The target is a cobalamin-binding protein.

Target sequence: MAIQHEFAQLTVPSSPLRAAYLIWKEPYMTVGGDTFIHHLLEKAGFQNCFAGRSRYPAVTIDELQQSGCEVVLLSSEPYPFREKQAAELQAQLPASRVLLVDGEMFSWYGSRLIKSPAYFRSLHTTLMA

Starting minibinder sequence: RSFFQRILAKMERWFEENIDKIKDEKSLIKAIRKALREIFKELGIPEEKFDFLFRFFGSELRYLYRLRFQ

Predicted complex (target, then binder):
């Protein structure tokens, strides 16, 4: 009820940013089109560069570059990406904006999903700056 | 295989073997918590990481349950 209302208030850009969402390191692993996180990425106004993949595939730096993703989102879970990992990846992906995100806001349960739309709006504000 | 891939494989096997026995979402939450704790212990994951990992993998199992029974 309240969650549906909060998501209904979300304004989605007409041209969504192409994004890759990473949940693991060594190897880097991303989310495919059949995951819950994929659906939240779309509701958050992103186009998942790996939507054509299934489950949680491993991806290389070269694959991230070739995907054309404009933004690489580093989840705080289940791998605890922090500033160090973001800086390391940013150095290898100069054509993309690497950003740390709160993985709890992209989770099905155990997160305060009602807070996710406001969080997504703040993400887009950060990306527009 | 990474720890992530090993957890995922065991979690998915547990799901296929057990999910039809789960009758409601309250029972699901209890069964998931027990199963993931056993998987994490089997893989030698430190107990201080259990709650953190539970959020991700528990969420995944609950989502799969909803897809199966929607």
């Amino acid at each position: 009820m309240a969650i549906q209302h909060e998501f209904a208030q979300l304004t989605v850009p007409s041209s969504p940013l192409r994004a890759a969402y990473l949940i693991w390191k060594e190897p880097y692993m991303t989310v495919g089109g059949d995951t819950f996180i994929h659906h939240l990425l779309e509701k958050a106004g992103f186009q998942n560069c790996f939507a054509g993949r299934s489950r949680y595939p491993a991806v290389t730096i070269d694959e991230l570059q070739q995907s054309g993703c404009e933004v690489v989102l580093l989840s705080s879970e289940p791998y605890p990406f922090r500033e160090k990992q973001a800086a390391e990846l940013q150095a290898q992906l100069p054509a993309s904006r690497v950003l740390l995100v709160d993985g709890e806001m992209f989770s099905w349960y155990g997160s305060r999903l009602i807070k996710s739309p406001a969080y997504f709006r703040s993400l887009h504000t950060t990306l527009m700056a | 295989r990474s720890f992530f891939q090993r957890i995922l494989a065991k979690m998915e096997r547990w799901f296929e073997e057990n999910i039809d026995k789960i009758k409601d979402e309250k029972s699901l939450i209890k069964a998931i918590r027990k199963a993931l704790r056993e998987i994490f212990k089997e893989l030698g994951i430190p107990e201080e990481k259990f709650d953190f990992l539970f959020r991700f993998f528990g969420s995944e199992l609950r989502y799969l349950y909803r897809l199966r029974f929607q």

All structures and effects described here come from computer prediction, and none has been confirmed by experiment.

The first candidate, p.Phe56Ala/p.Ser59Pro, sharply lowers predicted affinity. In the starting design, which serves as the baseline, the binder's Phe56 rests against target Tyr56 and Pro78, while its Ser59 hydrogen-bonds to the backbone of target Trp108. Alanine removes an aromatic ring, and proline removes a hydroxyl and tends to distort a helix, here the binder's third. The model cannot place the variant reliably, and either edit could be responsible.

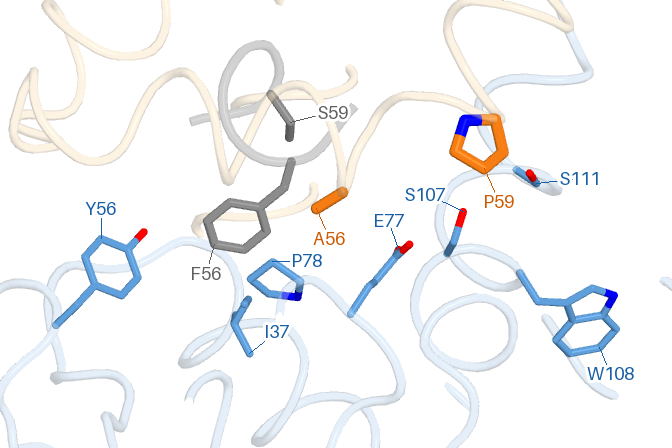
The p.Phe56Ala/p.Ser59Pro edits near target Tyr56, Pro78 and Trp108, with old side chains gray, new ones orange and target residues blue. The close-ups each come from a single predicted structure, whose polar contacts are dashed; the text goes by what most predictions agree on, which may be fewer bonds.

With p.Glu12Val/p.Phe52Tyr, the binder is much less likely to bind, by the model. Glu12 in the first helix forms a salt bridge with target Arg55, which uncharged valine only grazes. The binder's Phe52 lies against target Glu77 and Pro78, whereas tyrosine makes just glancing contact with Pro78 and Arg82. Binder Glu60 also loses its salt bridge to target Arg55. New contacts with target Ile23 and Tyr109 apparently do not compensate.

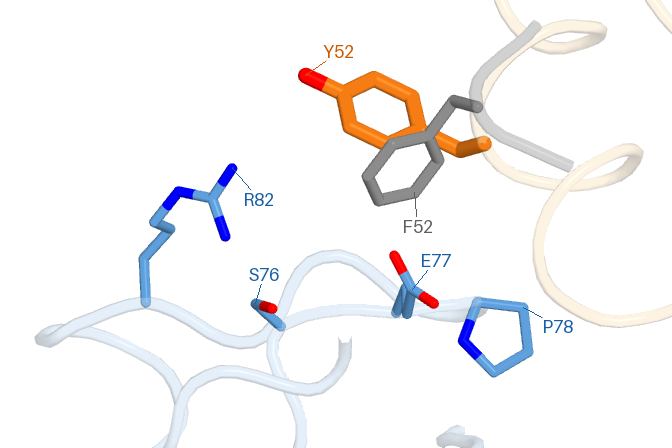
The p.Phe52Tyr edit beside target Glu77, Pro78 and Arg82.

The single edit p.Glu60Leu is predicted to weaken binding greatly. From the third helix, the binder's Glu60 pairs with target Arg55 and both hydrogen-bonds to and leans on target Tyr56. Leucine can offer packing but neither polar interaction, and no dependable pose emerges. The site seems to need more than a side chain of roughly the same size.

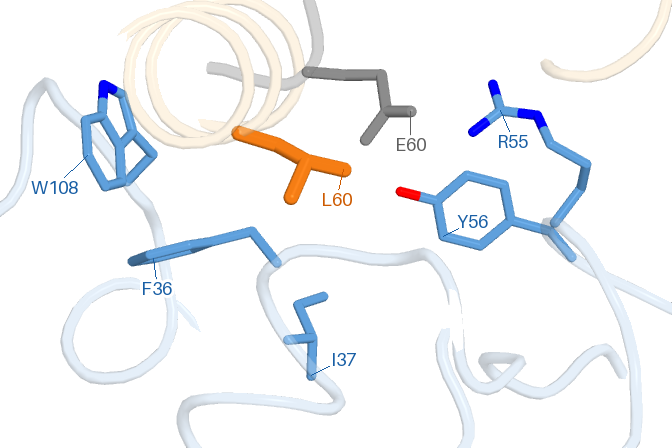
The p.Glu60Leu variant laid onto the baseline pose, with target Phe36, Ile37, Arg55 and Tyr56.

Predicted affinity falls with p.Arg62Leu. The binder's long Arg62 side chain lies against both Trp108 and Tyr109 of the target, while leucine keeps only Trp108. Elsewhere, binder Phe56 and Ser59 gain some packing, but the salt bridge from binder Arg55 to target Glu104 disappears. A greasier side chain is not automatically a better partner for aromatic rings.

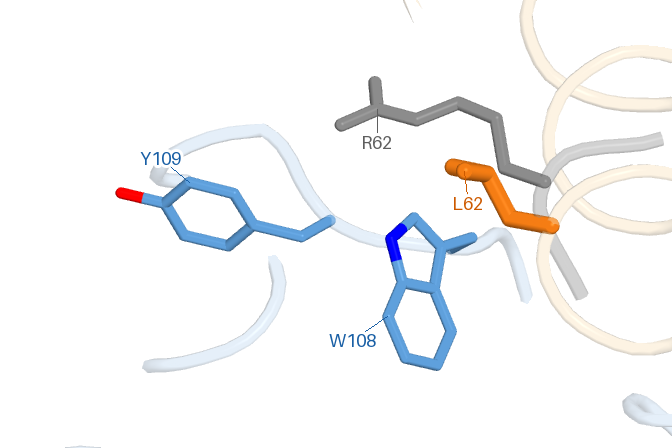
The p.Arg62Leu edit next to target Trp108 and Tyr109.

At the same position, p.Arg62Asn leaves predicted affinity essentially unchanged, and the baseline stays. Asparagine touches both target rings, so a positive charge appears unnecessary here. The bridge from binder Arg55 to target Glu104 is lost again, which makes it a poor explanation for the leucine result. Polarity, or the retained contact with target Tyr109, may be the difference.

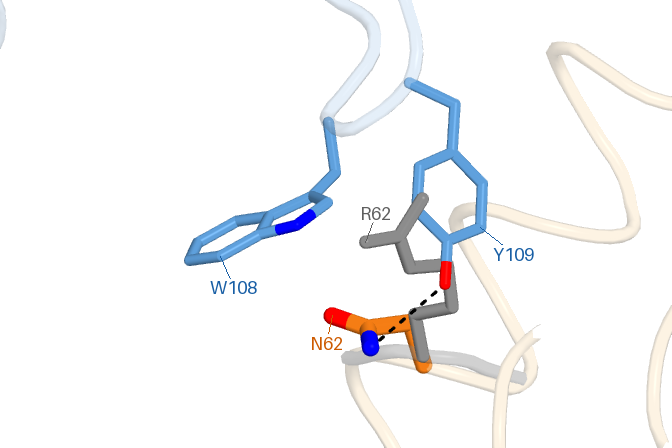
The p.Arg62Asn edit next to target Trp108 and Tyr109.

The candidate p.Tyr63Ser is far less likely to bind, according to the model. The binder's Tyr63, late in the third helix, covers target Thr35 and Phe36. Serine keeps a hydroxyl but gives up the ring, and the complex no longer has a convincing arrangement. The broad aromatic surface is probably what this patch of the target uses.

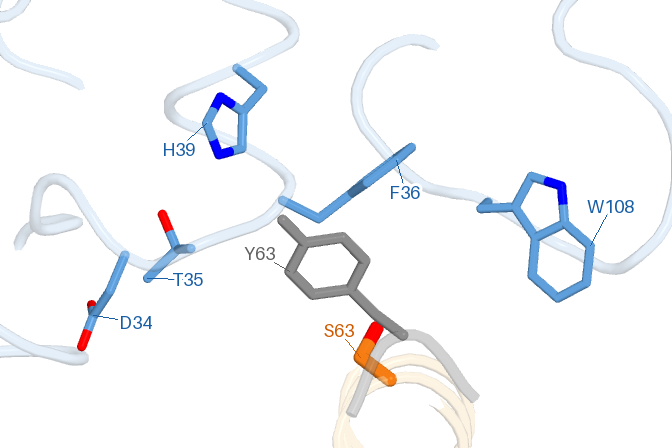
The p.Tyr63Ser edit facing target Thr35, Phe36 and His39.

Reversing a charge with p.Glu12Lys is predicted to weaken binding. Where the binder's glutamate pairs with target Arg55, lysine finds no lasting contact, as might be expected of like charges. Binder Phe52 and Phe56 pick up packing, while binder Arg55 loses its bridge to target Glu104. An acid seems to suit position 12, although the complex still forms in the model without one.

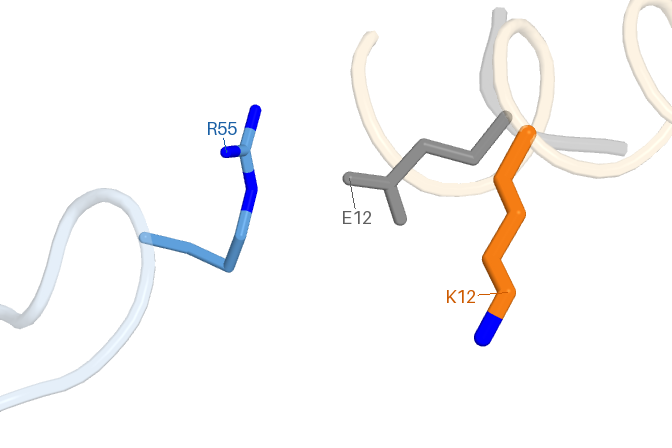
The p.Glu12Lys edit opposite target Arg55.

For p.Arg55Met, predicted affinity drops. The binder's own Arg55, in the third helix, makes salt bridges to target Glu77 and Glu104. Methionine lies against the same two residues and adds a backbone hydrogen bond with target Ser107, but it cannot pair with their charges. Filling the space between acids is evidently less useful than complementing them.

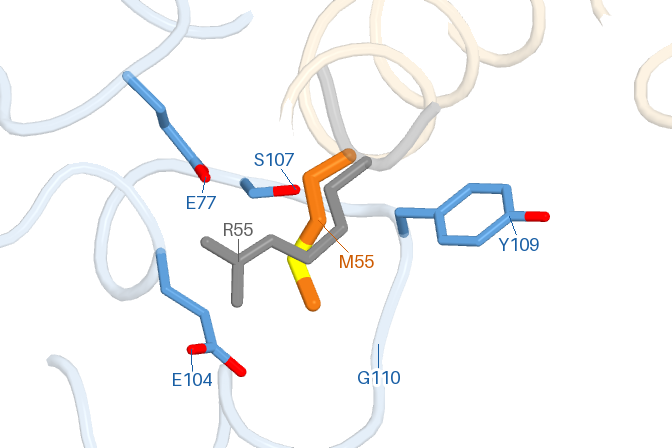
The p.Arg55Met edit among target Glu77, Glu104 and Ser107.

A large loss of predicted affinity follows p.Phe4His. Near the start of the first helix, the binder's Phe4 nestles among target Ile23, Trp24, Met29, Tyr56 and Pro78. Histidine is also aromatic, but it is smaller and more polar, and the model finds no trustworthy placement for the variant. Burying its ring nitrogens in this largely nonpolar pocket is probably costly.

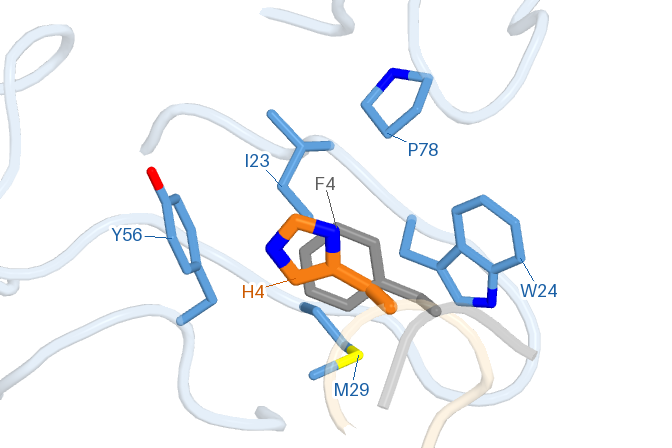
The p.Phe4His variant laid onto the baseline pose, with target Ile23, Trp24, Met29, Tyr56 and Pro78.

One helical turn along, p.Leu8Gly makes binding much less likely in the model. The binder's Leu8 presses against target Tyr56. Glycine removes that side chain and also makes a helix less stable. The pose becomes uncertain, so lost packing cannot be separated from a loosened first helix.

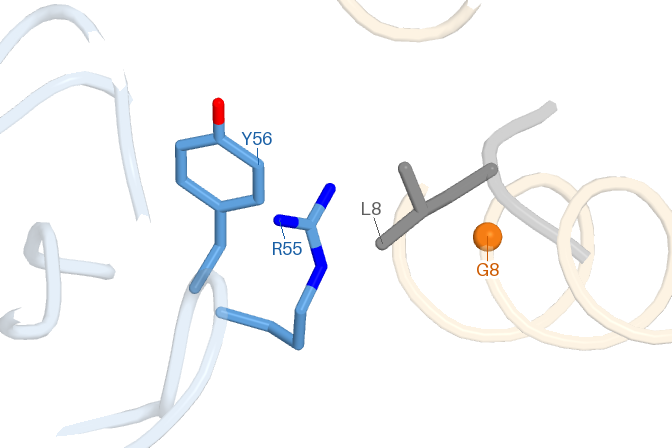
The p.Leu8Gly edit near target Arg55 and Tyr56.

Predicted affinity falls steeply with p.Glu60Lys. The edit puts a positive charge where the binder's glutamate pairs with target Arg55, and it replaces an acceptor for the hydrogen bond from target Tyr56 with a donor. No reliable complex results. Since neutral leucine fares as badly, the missing carboxylate is a more economical explanation than repulsion alone.

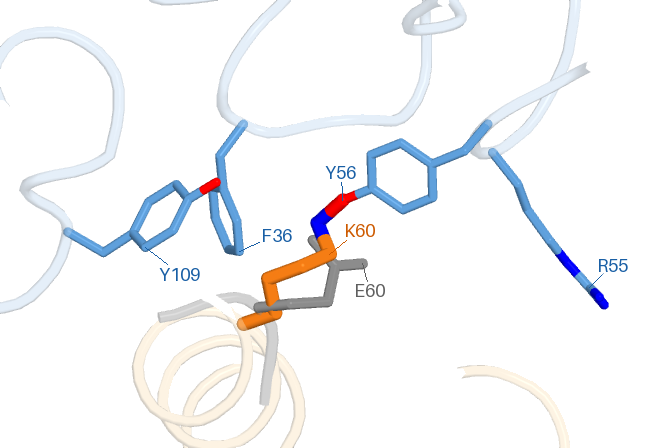
The p.Glu60Lys edit near target Phe36, Arg55 and Tyr56.

The edit p.Tyr63Leu is predicted to weaken binding severely. Unlike serine, leucine offers a sizeable hydrophobic group to target Thr35 and Phe36, yet the binder again has no settled position. Together, the two variants suggest that position 63 needs the reach or flat face of a ring.

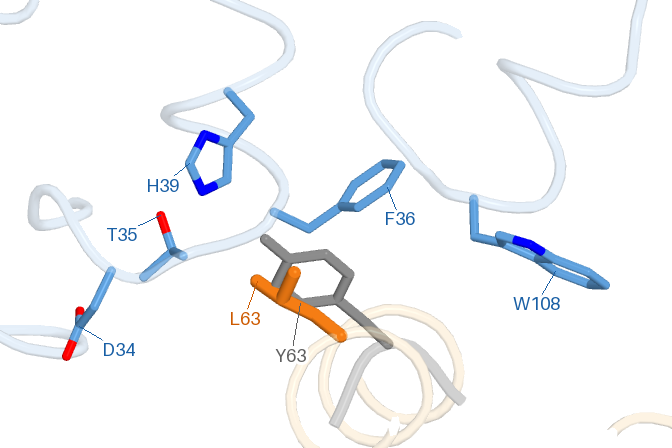
The p.Tyr63Leu edit facing target Thr35, Phe36 and His39.

By the model, p.Met11Tyr/p.Glu60Trp is far less likely to bind. The binder's Met11 only brushes target Arg55, whereas Glu60 has polar contacts with both target Arg55 and Tyr56. With bulky rings at both positions, the model gives no credible pose. Losing the glutamate could be enough, given the earlier edits there, and the effect of Tyr11 remains unknown.

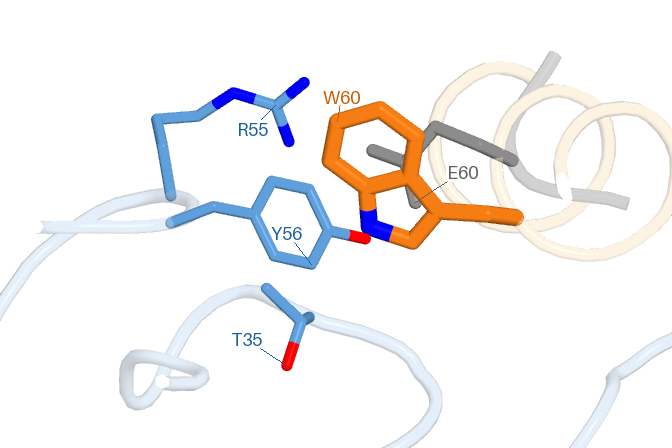
The p.Glu60Trp edit laid onto the baseline pose, with target Thr35, Arg55 and Tyr56.

The pair p.Leu8Ile/p.Phe56Tyr brings a steep fall in predicted affinity. Both original binder residues touch target Tyr56, and Phe56 also meets target Pro78. Isoleucine moves a branch closer to the backbone, and tyrosine adds a hydroxyl to a packed ring. That such modest changes leave the pose undefined suggests a tight fit, though it does not show which one is poorly tolerated.

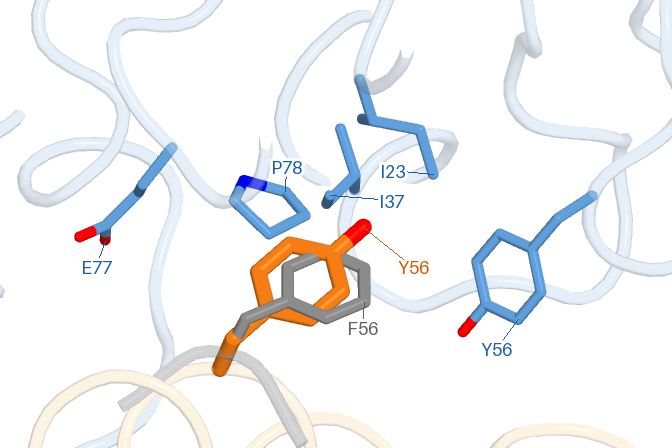
The p.Phe56Tyr edit among target Ile23, Ile37, Tyr56 and Pro78.

With p.Ser2Leu/p.Arg62Val, binding is predicted to weaken. Ser2, in the binder's opening loop, skims the target around Trp24 and Pro27, and leucine makes no persistent contact there. Valine at binder position 62 keeps target Trp108 but loses Tyr109, echoing the earlier leucine. Binder Phe52 also slips off target Pro78. The contributions of the two edits cannot be separated.

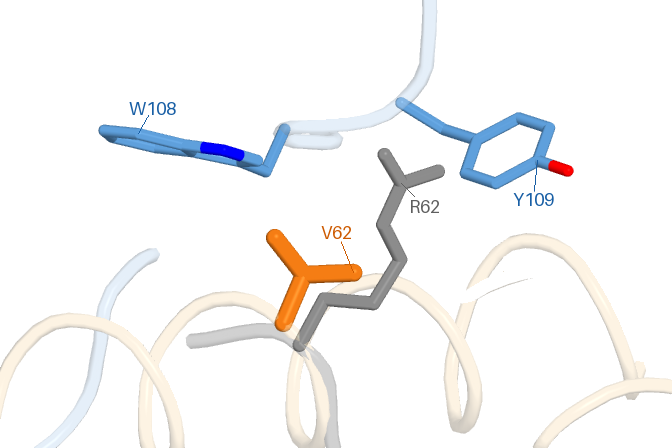
The p.Arg62Val edit next to target Trp108 and Tyr109.

Predicted affinity rises with p.Gly58Ala, which becomes the new baseline. The binder's Gly58 has no steady contact with the target, but alanine's methyl group reaches target Tyr109, and binder Phe54 now meets that ring too. Binder Phe52 shifts from target Pro78 to Pro80. Alanine also favors a helix more than glycine does, so the gain may combine added packing with a firmer third helix.

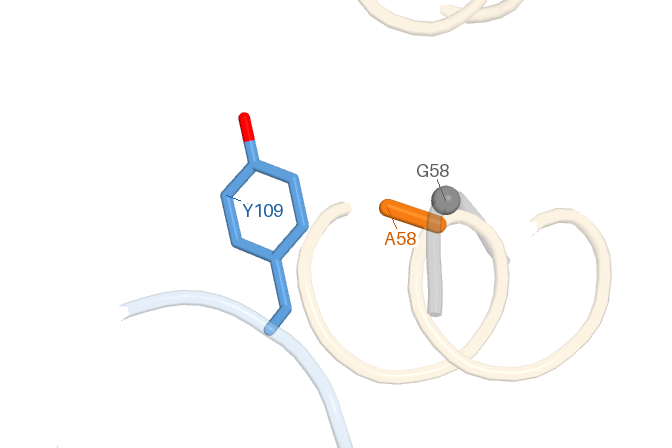
The p.Gly58Ala edit beside target Tyr109.

Built on that baseline, p.Ser59Ala/p.Arg62Leu is less likely to bind, by the model. The binder's Ser59 and Arg62 now both touch target Trp108 and hydrogen-bond to its backbone. Their nonpolar replacements lose those bonds and make only faint contact, and binder Phe54 and Ala58 come away from target Tyr109. Leucine at 62 is already unfavorable alone in the starting design, so the cost of Ala59 is unclear.

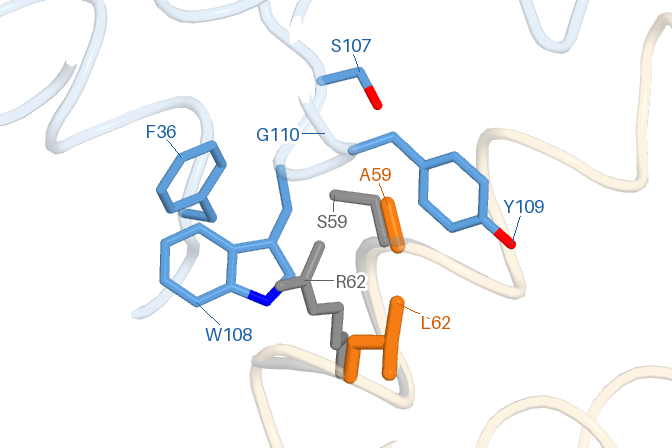
The p.Ser59Ala/p.Arg62Leu edits along target Ser107, Trp108 and Tyr109.

The edit p.Leu53Val is predicted to strengthen binding and is carried forward. The binder's Leu53 sits against target Trp24 and Pro78, while the shorter valine scarcely reaches Pro78. Other binder residues gain contacts: Phe3 with target Trp24, Gln5 with Pro27 and Phe52 with Pro78. Trimming the side chain may let the binder settle differently. There are losses too, including the salt bridge from binder Glu60 to target Arg55, so the contacts explain the gain only in part.

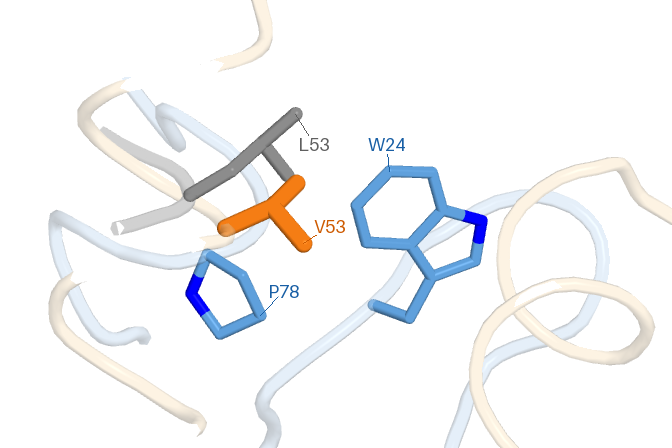
The p.Leu53Val edit near target Trp24 and Pro78.

With p.Phe52Gly/p.Tyr63Phe, predicted affinity rises, and both edits join the baseline. Glycine gives up most of the contact that binder Phe52 makes with target Glu77, Pro78 and Pro80, while binder Arg55 regains packing against target Glu104. Phenylalanine at 63 keeps the tyrosine's contacts with target Thr35, Phe36, His39 and Trp108, losing only a hydrogen bond to His39. This fits the idea that the ring matters more than the hydroxyl, but the contacts do not explain the gain, and neither edit can be credited alone.

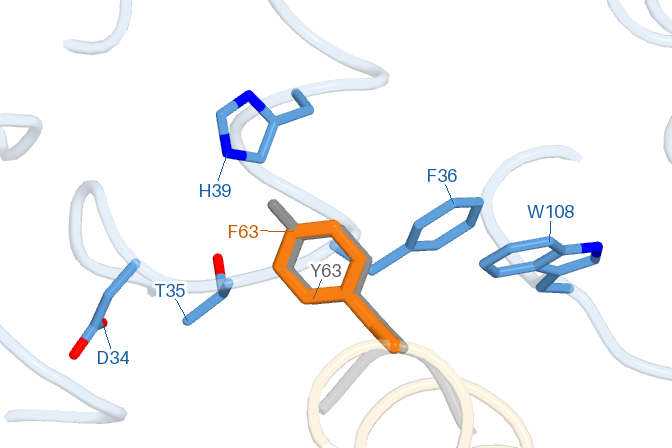
The p.Tyr63Phe edit among target Thr35, Phe36, His39 and Trp108.

The best design overall carries p.Phe52Gly/p.Leu53Val/p.Gly58Ala/p.Tyr63Phe. Its interface is confidently modelled, and it is predicted to bind far more strongly than the starting design.

Final sequence: RSFFQRILAKMERWFEENIDKIKDEKSLIKAIRKALREIFKELGIPEEKFDGVFRFFASELRFLYRLRFQ

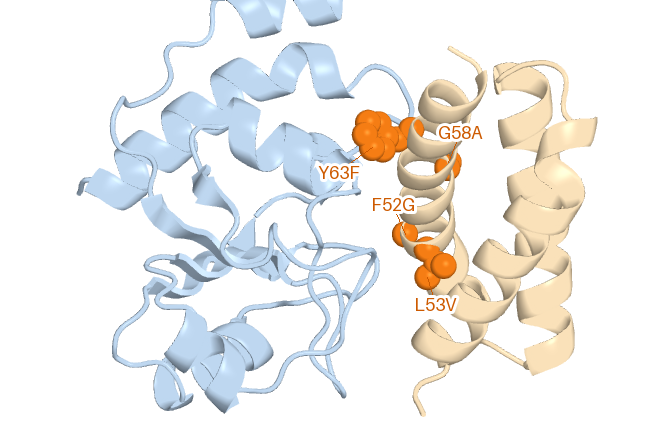
The whole final complex, with the target pale blue, the binder pale orange and the side chains that differ from the start as orange spheres.

The predictions favor a binder that meets this target with well-fitted nonpolar side chains on its first and third helices. Phe4 fills the pocket of target Ile23, Trp24, Met29 and Pro78, Leu8 covers target Tyr56, and position 63 needs an aromatic ring against target Thr35 and Phe36. Binder Phe56 lies among target Ile23, Ile37, Tyr56 and Pro78 and appears worth keeping, although it is only ever changed alongside another residue.

Charged residues also carry the modelled interface. The binder does best with Glu12 opposite target Arg55, and with its own Arg55 beside target Glu77 and Glu104. Glu60 tolerates none of the replacements tried. In the final design it hydrogen-bonds to target Tyr56 and the backbone of Phe36 and Ile37, so its value probably lies in accepting hydrogen bonds more than in any one salt bridge.

Along target Trp108 and Tyr109, the model prefers alanine to glycine at binder position 58 and a polar residue at 62, with Ser59 bonding to the target backbone. Near target Pro78, smaller can be better: valine is favored over leucine at 53, and the ring at 52 is dispensable, at least alongside Phe63. The predictions argue against lysine in place of either glutamate, a neutral residue at 55, histidine at 4, glycine at 8, aliphatic side chains at 62 and any loss of the ring at 63.